Interviewer: The target is the transposase InsH N-terminal domain-containing protein from Clostridium, and the binder is a nanobody.

Target sequence: MIISSNIKSENDHYKIFEAVKIAFAKLNSDIKSTKGRPRKYSDEQIVACILYGVKSSIFSLRELEYRIKQDYVFQSIIQLNQVPDYSTFSLRTKILEKHIYYGIYAMLVELINPETRLCAIDGTVL

Starting nanobody sequence: EVQLVESGGGLVQPGGSLRLSCAASGRTSSIYAMAWFRQAPGQEREFVAGIILRFDASLYADSVRGRFTNSRDNSKNTLYLQMNSLRAEDTAVYYCAAKTSRDYYGTYFASEYDYWGQGTLVTVSS

The predicted pose of the binder on its target:
């Protein structure tokens, strides 16, 4: 199978979620966004969506909602069953500011040394 | 090339504490993560705790979370594992390991580690 831009996109999406995991591991904190109520979205999923927007240069929360809805691969990687609407992003980003900041830092560090895709073999048909 | 030397193992009663040390030498600047694994007789090595060095981000197996704590000295050449509230099931040979691969999720898996110490025995017994 030819390794395509979809594989590269999946690797980038994995790096987003890795950066989120690093941020939560570093901060070693249990952030509560609601008092005892079940949360539809984990804090990690919200931060992953915000980092997706940062990486993709999406500056509008409405566009972020729309773009993530079109990216089923990203949704699958972060185990997102339903995409948050823009108002959820707006409310949760204030609570998650430290995790978002550190996630961006971790993401930038990981991206300045990008993984070599399985060069693959994809290159052989060229 | 990285060399790892563990120390600090011994005999301790249930509920007691021990502090393990892992001194790293050689080309330590290439290390992405260090971890503690343990192996009881007849069992496979299992992940105990790890740290992603650049981010100072600590990871713990569920069985030790809240009881064991990673730390490092200022030189970052020595990894410590503070083990509190020890139980009989913590009895094992503890190994320090280091990996250069920048894969976060690989940090949990012994097969991803390139460098290993010789181990230090921890016995928790009355």
């Amino acid at each position: 199978m030819i390794i395509s831009s979809n594989i590269k996109s999946e690797n980038d999406h994995y790096k987003i979620f890795e950066a989120v995991k690093i941020a939560f591991a570093k901060l070693n904190s249990d952030i509560k966004s609601t008092k005892g109520r079940p949360r539809k979205y984990s804090d990690e999923q919200i931060v992953a969506c915000i980092l997706y927007g940062v990486k993709s240069s999406i500056f509008s929360l409405r566009e972020l909602e729309y773009r993530i809805k079109q990216d089923y691969v990203f949704q699958s990687i972060i185990q997102l069953n339903q995409v948050p609407d823009y108002s959820t992003f707006s409310l949760r980003t204030k609570i998650l500011e430290k995790h978002i900041y550190y996630g961006i830092y971790a993401m930038l560090v990981e991206l300045i040394n990008p993984e070599t895709r399985l060069c693959a073999i994809d290159g052989t048909v060229l | 090339e990285v060399q790892l030397v563990e120390s600090g193992g011994g005999l301790v009663q249930p509920g007691g504490s021990l502090r393990l040390s892992c001194a790293a030498s050689g080309r330590t600047s290439s290390i992405y993560a260090m971890a503690w694994f343990r192996q009881a007789p007849g069992q496979e090595r299992e992940f105990v705790a790890g740290i992603i060095l650049r981010f100072d981000a600590s990871l713990y197996a569920d069985s030790v979370r809240g009881r064991f704590t990673n730390s490092r000295d200022n030189s970052k050449n020595t990894l410590y594992l503070q083990m509190n509230s020890l139980r009989a099931e913590d009895t094992a040979v503890y190994y320090c390991a280091a990996k250069t691969s920048r894969d976060y999720y690989g940090t949990y898996f012994a097969s991803e580690y390139d460098y290993w110490g010789q181990g230090t025995l921890v016995t928790v017994s009355s």

Designer: All the structures and outcomes here are computed, not measured: the effect of each substitution is predicted by scoring interfaces that a model generated.

Interviewer: Round 1 makes two substitutions in the binder, Tyr32→Arg and Arg54→Tyr. What do the old residues touch?

Designer: Numbering is sequential along each chain. Tyr32, in CDR1, makes only marginal contact with the target's Ile22 and Glu110. Arg54, in CDR2, lies against the target's Val109. With both replaced, the modelled interface deteriorates sharply, and the model finds no reliable placement for the binder. The contacts don't explain why, and the pair can't be separated here. The starting design remains the parent sequence.

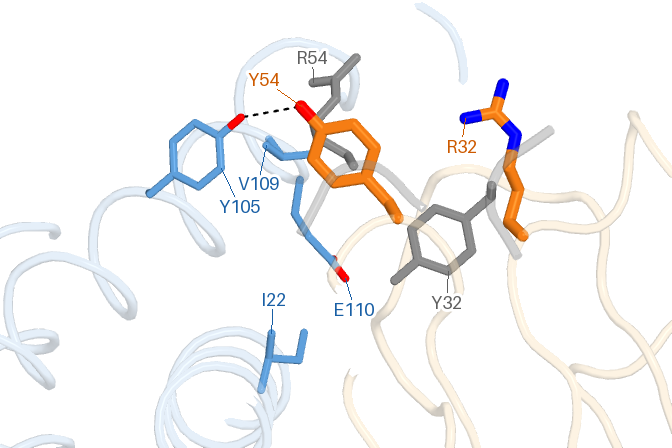
Tyr32→Arg and Arg54→Tyr in close-up, with the old side chains gray, the new ones orange and target residues including Val109 and Glu110 blue. Here and below, any dashes link polar atoms that lie close in one sampled model; the discussion ignores those that don't recur across predictions.

Interviewer: Round 2 moves to CDR3, with Arg102→Lys and Tyr104→Asp. What is at stake there?

Designer: Arg102 forms a salt bridge with the target's Glu110. Tyr104 rests against Glu18, Lys21 and Ile22 of the target. The modelled interface deteriorates sharply, again with no dependable placement. Aspartate is smaller than tyrosine, has no ring and brings a negative charge near Glu18, which may contribute, but the two changes came together. The parent sequence is unchanged.

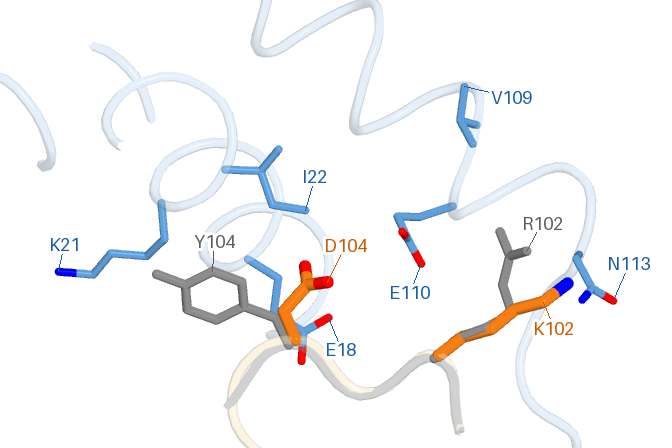
Arg102→Lys and Tyr104→Asp, laid onto the earlier design's pose, near target residues Glu18, Lys21, Ile22 and Glu110.

Interviewer: Round 3 tries Tyr32→Phe with Phe55→Tyr. One loses a hydroxyl and the other gains one.

Designer: Tyr32 is still the marginal CDR1 contact. Phe55, in CDR2, is far more buried: its ring sits among the target's Ile22, Tyr102, Tyr105, Ala106 and Val109, and its backbone hydrogen-bonds to Tyr102. The modelled interface deteriorates sharply and the placement becomes unreliable. A polar hydroxyl may suit that largely apolar setting poorly, though Tyr32→Phe could share the blame. The starting design stays in place.

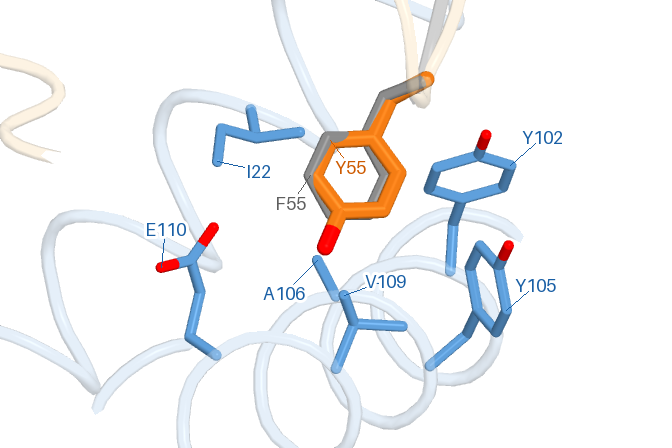
Tyr32→Phe and Phe55→Tyr, with the Phe55→Tyr site laid onto the earlier design's pose among target residues Ile22, Tyr102, Tyr105 and Val109.

Interviewer: Round 4 returns to CDR3 with Asp103→Gly and Tyr105→Phe.

Designer: Asp103 sits close to the target's Glu18, so two negative charges face each other. Tyr105 lies against Glu18 and Lys21. This time the modelled interface improves, and the double variant becomes the parent sequence. Gly103 has only slight contact with Glu18, while Phe105 now reaches Tyr14 and Phe17 as well as Glu18 and Lys21. Relief of the charge clash and the wider apolar contact are both plausible reasons, but this round can't apportion them.

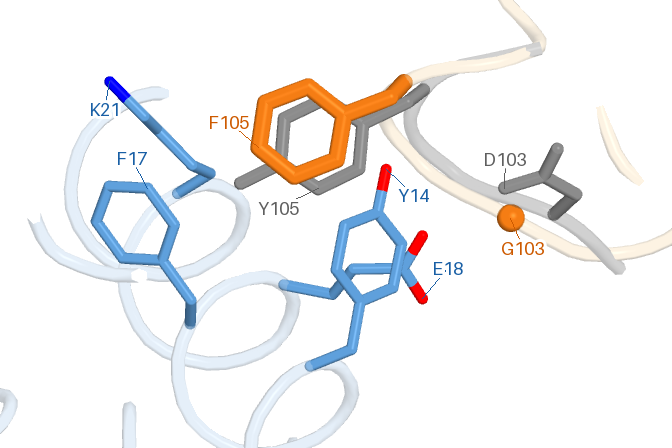
Asp103→Gly and Tyr105→Phe, with the old binder laid onto the new pose, beside target residues Tyr14, Phe17, Glu18 and Lys21.

Interviewer: Round 5 is a single substitution, Phe55→Leu.

Designer: Phe55 still occupies the same cluster of Ile22, Tyr102, Tyr105, Ala106 and Val109, with its backbone hydrogen bond to Tyr102. The modelled interface deteriorates sharply, and no trustworthy placement emerges. Leucine is apolar too, but smaller and without an aromatic ring, so it may fill this site less well in this parent sequence, which is kept.

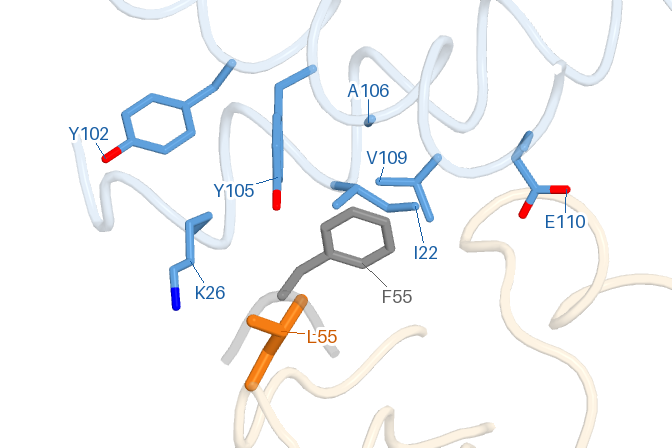
Phe55→Leu in close-up, with target residues including Ile22, Tyr102, Tyr105 and Val109.

Interviewer: Round 6 brings back Arg54→Tyr, now alone.

Designer: As before, Arg54 does little more than lie against Val109. The modelled interface improves, and Tyr54 joins the parent sequence. The binder's pose shifts, and Tyr54 now contacts both Tyr105 and Val109 of the target and hydrogen-bonds to Tyr105. An aromatic residue with a hydroxyl probably suits this mixed surface better than a charged one. That casts some suspicion on Tyr32→Arg in round 1, but the parent sequence differed then, so it proves nothing.

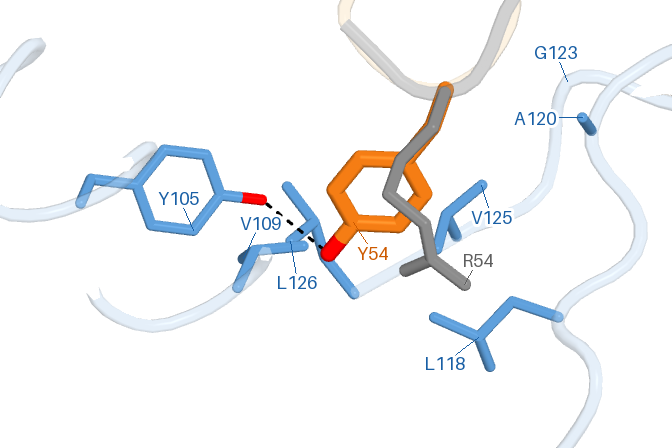
Arg54→Tyr in close-up, with target residues including Tyr105 and Val109.

Interviewer: Round 7 is Leu59→Trp, at the far end of CDR2.

Designer: Leu59 has only a glancing contact with the target's Ala25. The modelled interface deteriorates sharply, so leucine stays. The pose shifts, and Trp59 makes no lasting contact with the target. Tryptophan is much bulkier, and it may be hard to accommodate where the original side chain was only grazing the surface.

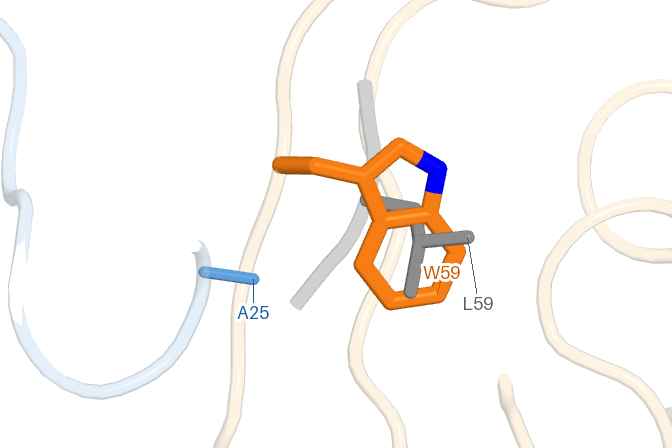
Leu59→Trp in close-up, with target residue Ala25.

Interviewer: Round 8 isolates Arg102→Lys, which keeps the positive charge.

Designer: In the current parent sequence, Arg102 does more than at the start. It keeps its salt bridge with Glu110, hydrogen-bonds to the backbone of Val109 and Glu110, and lies against Pro114. The modelled interface deteriorates, plainly but not drastically, and arginine is retained. Lys102 loses those contacts and ends up near the target's Arg117, a like charge. Arginine's larger charged group can form more hydrogen bonds than lysine's, which likely matters here.

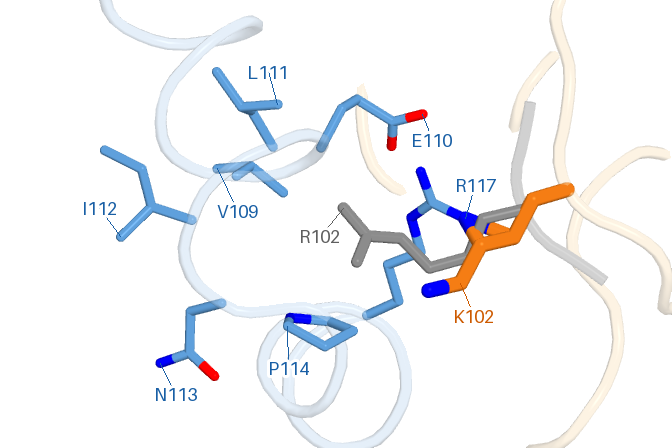
Arg102→Lys in close-up, with target residues including Val109, Glu110, Pro114 and Arg117.

Interviewer: Round 9 combines Ser29→Thr in CDR1 with Asp56→Pro in CDR2.

Designer: Ser29 only brushes the target's Leu118. Asp56 forms a salt bridge with Lys26. The modelled interface deteriorates sharply, with no dependable placement, and both changes are dropped. Proline can't supply the negative charge that faces Lys26, which may be part of the reason, though the threonine isn't ruled out.

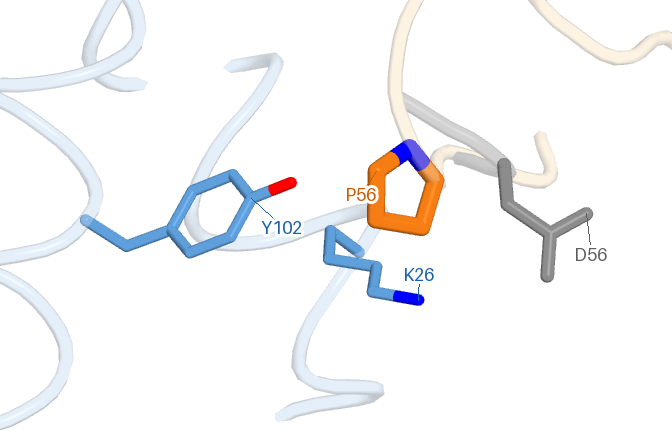
The Asp56→Pro site from the pair with Ser29→Thr, laid onto the earlier design's pose near target residues Lys26 and Tyr102.

Interviewer: Round 10 makes two more polar swaps, Phe55→Asp and Arg102→Asn.

Designer: Phe55 now touches Glu110 in addition to Ile22, Tyr102, Tyr105, Ala106 and Val109. Arg102 has the salt bridge, backbone hydrogen bonds and Pro114 contact described in round 8. The modelled interface deteriorates sharply and its placement can't be trusted. Aspartate would put a negative charge among apolar groups and near Glu110, while asparagine gives up arginine's charge. Either could hurt, and the round doesn't separate them. The parent sequence carries on unchanged.

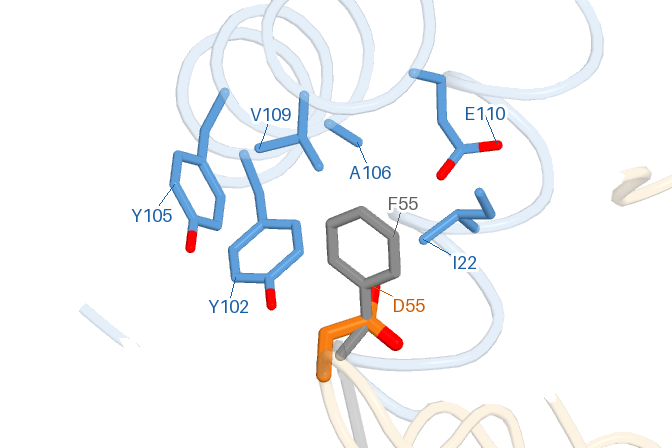
The Phe55→Asp site from the pair with Arg102→Asn, laid onto the earlier design's pose near target residues Ile22, Tyr102, Tyr105 and Glu110.

Interviewer: Round 11 is Leu53→Met, one apolar residue for another.

Designer: Leu53, in CDR2, has no lasting contact with the target. The modelled interface holds steady, so the substitution isn't carried forward. Met53 makes no lasting contact either. The pose does shift: Phe55 gains a backbone hydrogen bond to Lys26, while Asp56 loses its salt bridge with that same residue. Those changes may roughly offset each other.

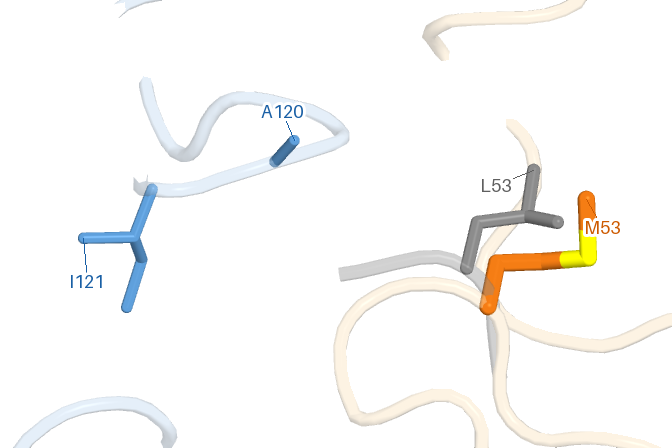
Leu53→Met in close-up, with target residues Ala120 and Ile121.

Interviewer: Round 12 repeats Phe55→Leu from round 5, but residue 54 is now tyrosine.

Designer: That is the only difference between the two parent sequences. Phe55 still has its broad set of contacts, from Ile22 to Glu110. Here the modelled interface improves, and Leu55 is carried forward. Leu55 touches only Tyr102 and Tyr105, with a backbone hydrogen bond to Lys26. As the pose shifts, Tyr54 gains contact with Ala106 and exchanges its hydrogen bond to Tyr105 for one to Glu110. The Asp56–Lys26 salt bridge disappears, so it doesn't seem indispensable. Tyr54's new contacts may compensate for those lost at 55.

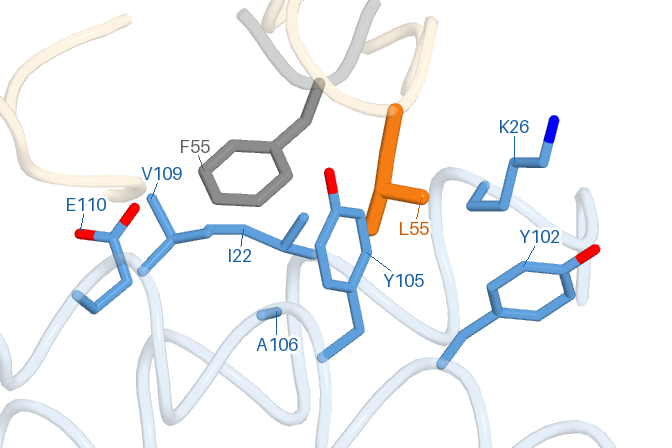
Phe55→Leu in close-up, with target residues including Lys26, Tyr102, Tyr105 and Glu110.

Interviewer: Round 13 replaces two tyrosines, with Tyr32→Asn and Tyr54→Val.

Designer: Both now matter more than their predecessors did at the start. Tyr32 contacts Glu110 and hydrogen-bonds to it. Tyr54 also hydrogen-bonds to Glu110 and lies against Tyr105, Ala106 and Val109. The modelled interface deteriorates sharply, so both tyrosines stay. Asn32 only grazes Pro114, and Val54 only grazes Val109. The pose shifts, and a few new contacts elsewhere, such as Leu55 with Val109, don't make up the loss. Both replacements are smaller and lack a ring, a likely handicap, but their shares are unknown.

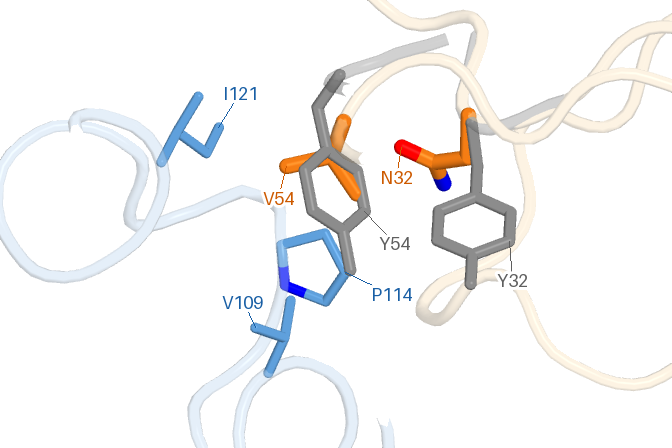
Tyr32→Asn and Tyr54→Val, with the old binder laid onto the new pose, near target residues Val109, Pro114 and Ile121.

Interviewer: Round 14 puts the original residue back at one position: Phe105→Tyr.

Designer: Phe105 sits among Tyr14, Phe17, Glu18 and Lys21, and its backbone hydrogen-bonds to Glu18. The modelled interface deteriorates sphere-wide around this side chain and sharply overall, so phenylalanine stays. Tyr105 keeps only a slight contact with Glu18. The added hydroxyl probably sits poorly beside apolar Phe17. This supports Phe105 as a contributor to round 4, without settling what Gly103 adds.

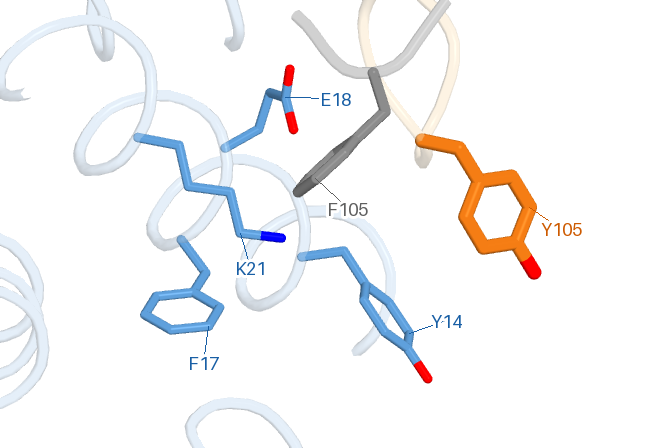
Phe105→Tyr in close-up, with target residues Tyr14, Phe17, Glu18 and Lys21.

Interviewer: Round 15 is Glu112→Ala, in CDR3.

Designer: Glu112 has no lasting contact with the target. Even so, the modelled interface deteriorates sharply and the placement becomes unreliable, so glutamate is kept. The contacts offer no explanation. An effect within the binder itself is possible, but nothing here shows it.

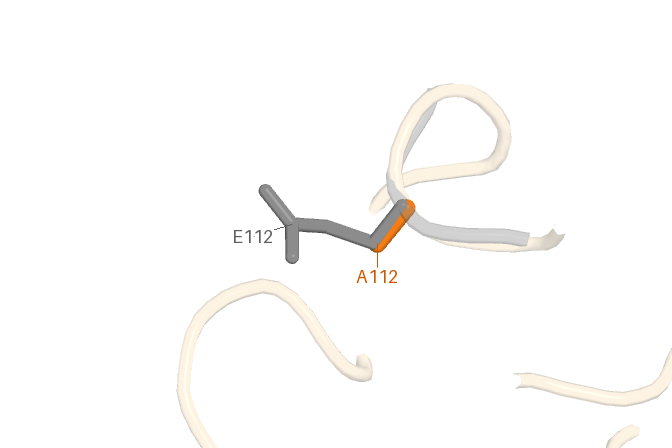
Glu112→Ala, laid onto the earlier design's pose, with no target residue close enough to be drawn.

Interviewer: Round 16 turns a small residue into a large charged one, Ala57→Arg.

Designer: Ala57, in CDR2, nestles against Ala25 and Lys26 of the target. The modelled interface deteriorates sharply, with no reliable placement, and alanine remains. Arginine is much larger and brings a positive charge up to Lys26, so crowding and repulsion are both likely reasons.

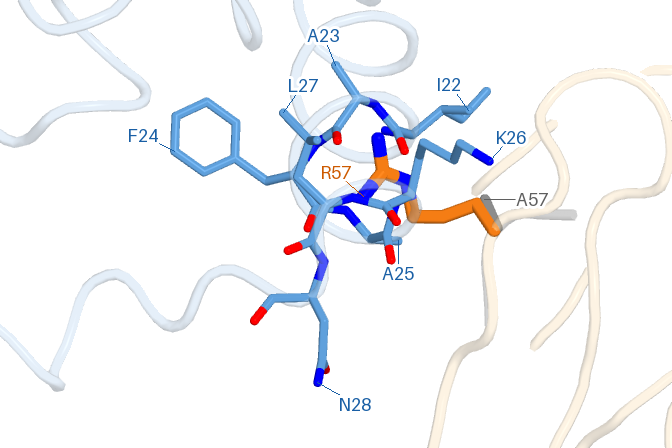
Ala57→Arg, laid onto the earlier design's pose, near target residues including Ala25 and Lys26.

Interviewer: Round 17 tests Tyr32→Trp, alone.

Designer: Tyr32 contacts Glu110 and hydrogen-bonds to it. The modelled interface deteriorates sharply, and the model can't place the binder with confidence. Tyrosine is therefore kept. Tryptophan is still aromatic, but it is bulkier and has no hydroxyl, so it may not be able to replace tyrosine beside Glu110.

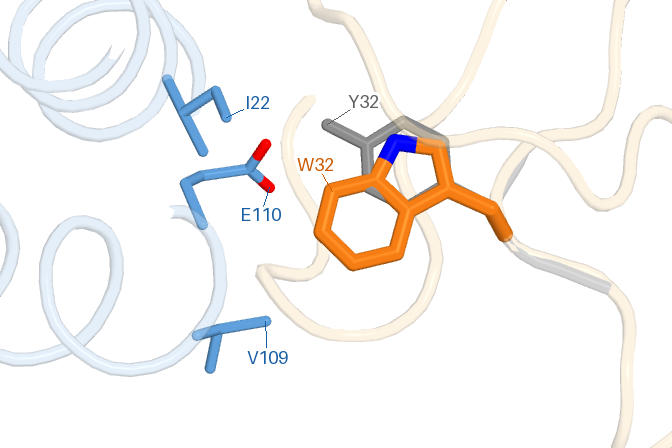
Tyr32→Trp, laid onto the earlier design's pose, near target residues Ile22, Val109 and Glu110.

Interviewer: Round 18 is Tyr54→Phe, which removes just a hydroxyl.

Designer: Tyr54 lies against Tyr105, Ala106 and Val109 and hydrogen-bonds to Glu110. The modelled interface deteriorates sharply, and Tyr54 stays in the parent sequence. Phe54 keeps all three of those neighbors but loses the hydrogen bond, and the pose shifts. The hydroxyl therefore appears to matter, beyond the ring's apolar contact.

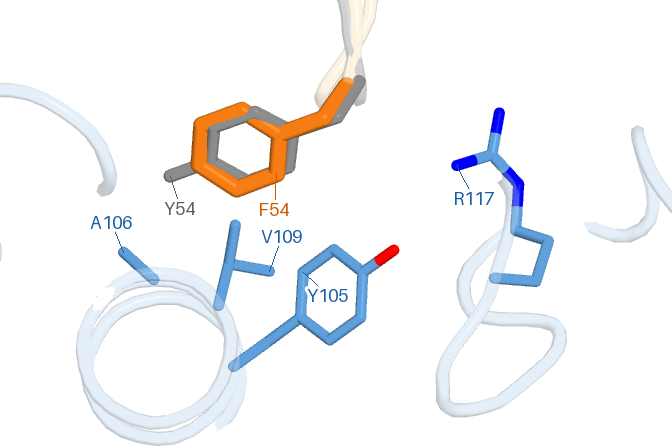
Tyr54→Phe, with the old binder laid onto the new pose, near target residues Tyr105, Ala106, Val109 and Arg117.

Interviewer: With every round told, which design is the overall best?

Designer: The one from round 12, which carries Asp103→Gly, Tyr105→Phe, Arg54→Tyr and Phe55→Leu. Its modelled interface is far better than the starting design's, though the model is only moderately confident in it, and whether it really binds is unknown.

Final nanobody sequence: EVQLVESGGGLVQPGGSLRLSCAASGRTSSIYAMAWFRQAPGQEREFVAGIILYLDASLYADSVRGRFTNSRDNSKNTLYLQMNSLRAEDTAVYYCAAKTSRGYFGTYFASEYDYWGQGTLVTVSS

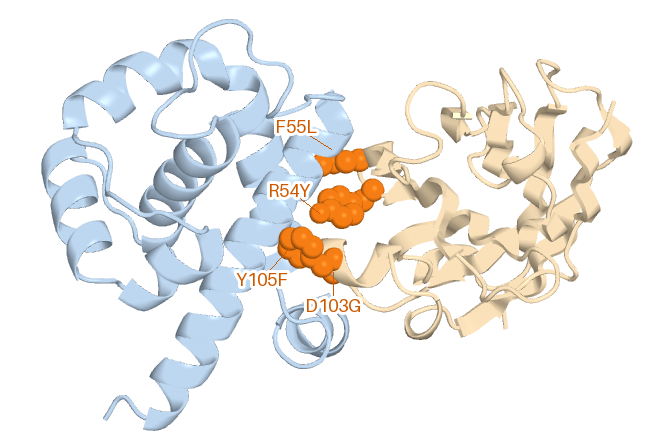
The whole final complex, with the target pale blue, the binder pale orange and the side chains that differ from the start shown as orange spheres.

Interviewer: What does this target want from a binder?

Designer: The predictions favor a tyrosine at 54, whose ring lies against Tyr105, Ala106 and Val109 while its hydroxyl bonds to Glu110. Phenylalanine there loses that bond and fares far worse. Position 55 wants an apolar residue, but the choice depends on its neighbor: leucine does well beside Tyr54 and badly beside Arg54. Tyrosine and aspartate at 55 also fared badly, though each came with a second change.

In CDR3, position 105 favors phenylalanine over tyrosine, against Tyr14, Phe17, Glu18 and Lys21. Position 102 favors arginine, which in the final model hydrogen-bonds to the backbone of Val109 and Ile112; lysine is a plain step down. Tyr104 lies against Glu18, Lys21 and Ile22, and its one replacement, aspartate, failed alongside Arg102→Lys. Glycine at 103 avoids a negative charge near Glu18, but its own benefit was never isolated.

Tyrosine suits position 32, beside Glu110, better than tryptophan does. Position 57 favors something small, next to Ala25 and Lys26.

What to avoid is a positive charge near Lys26, a negative one near Glu18 or Glu110, and extra bulk at 57 or 59. Glu112 is best left alone, even though its contacts don't say why.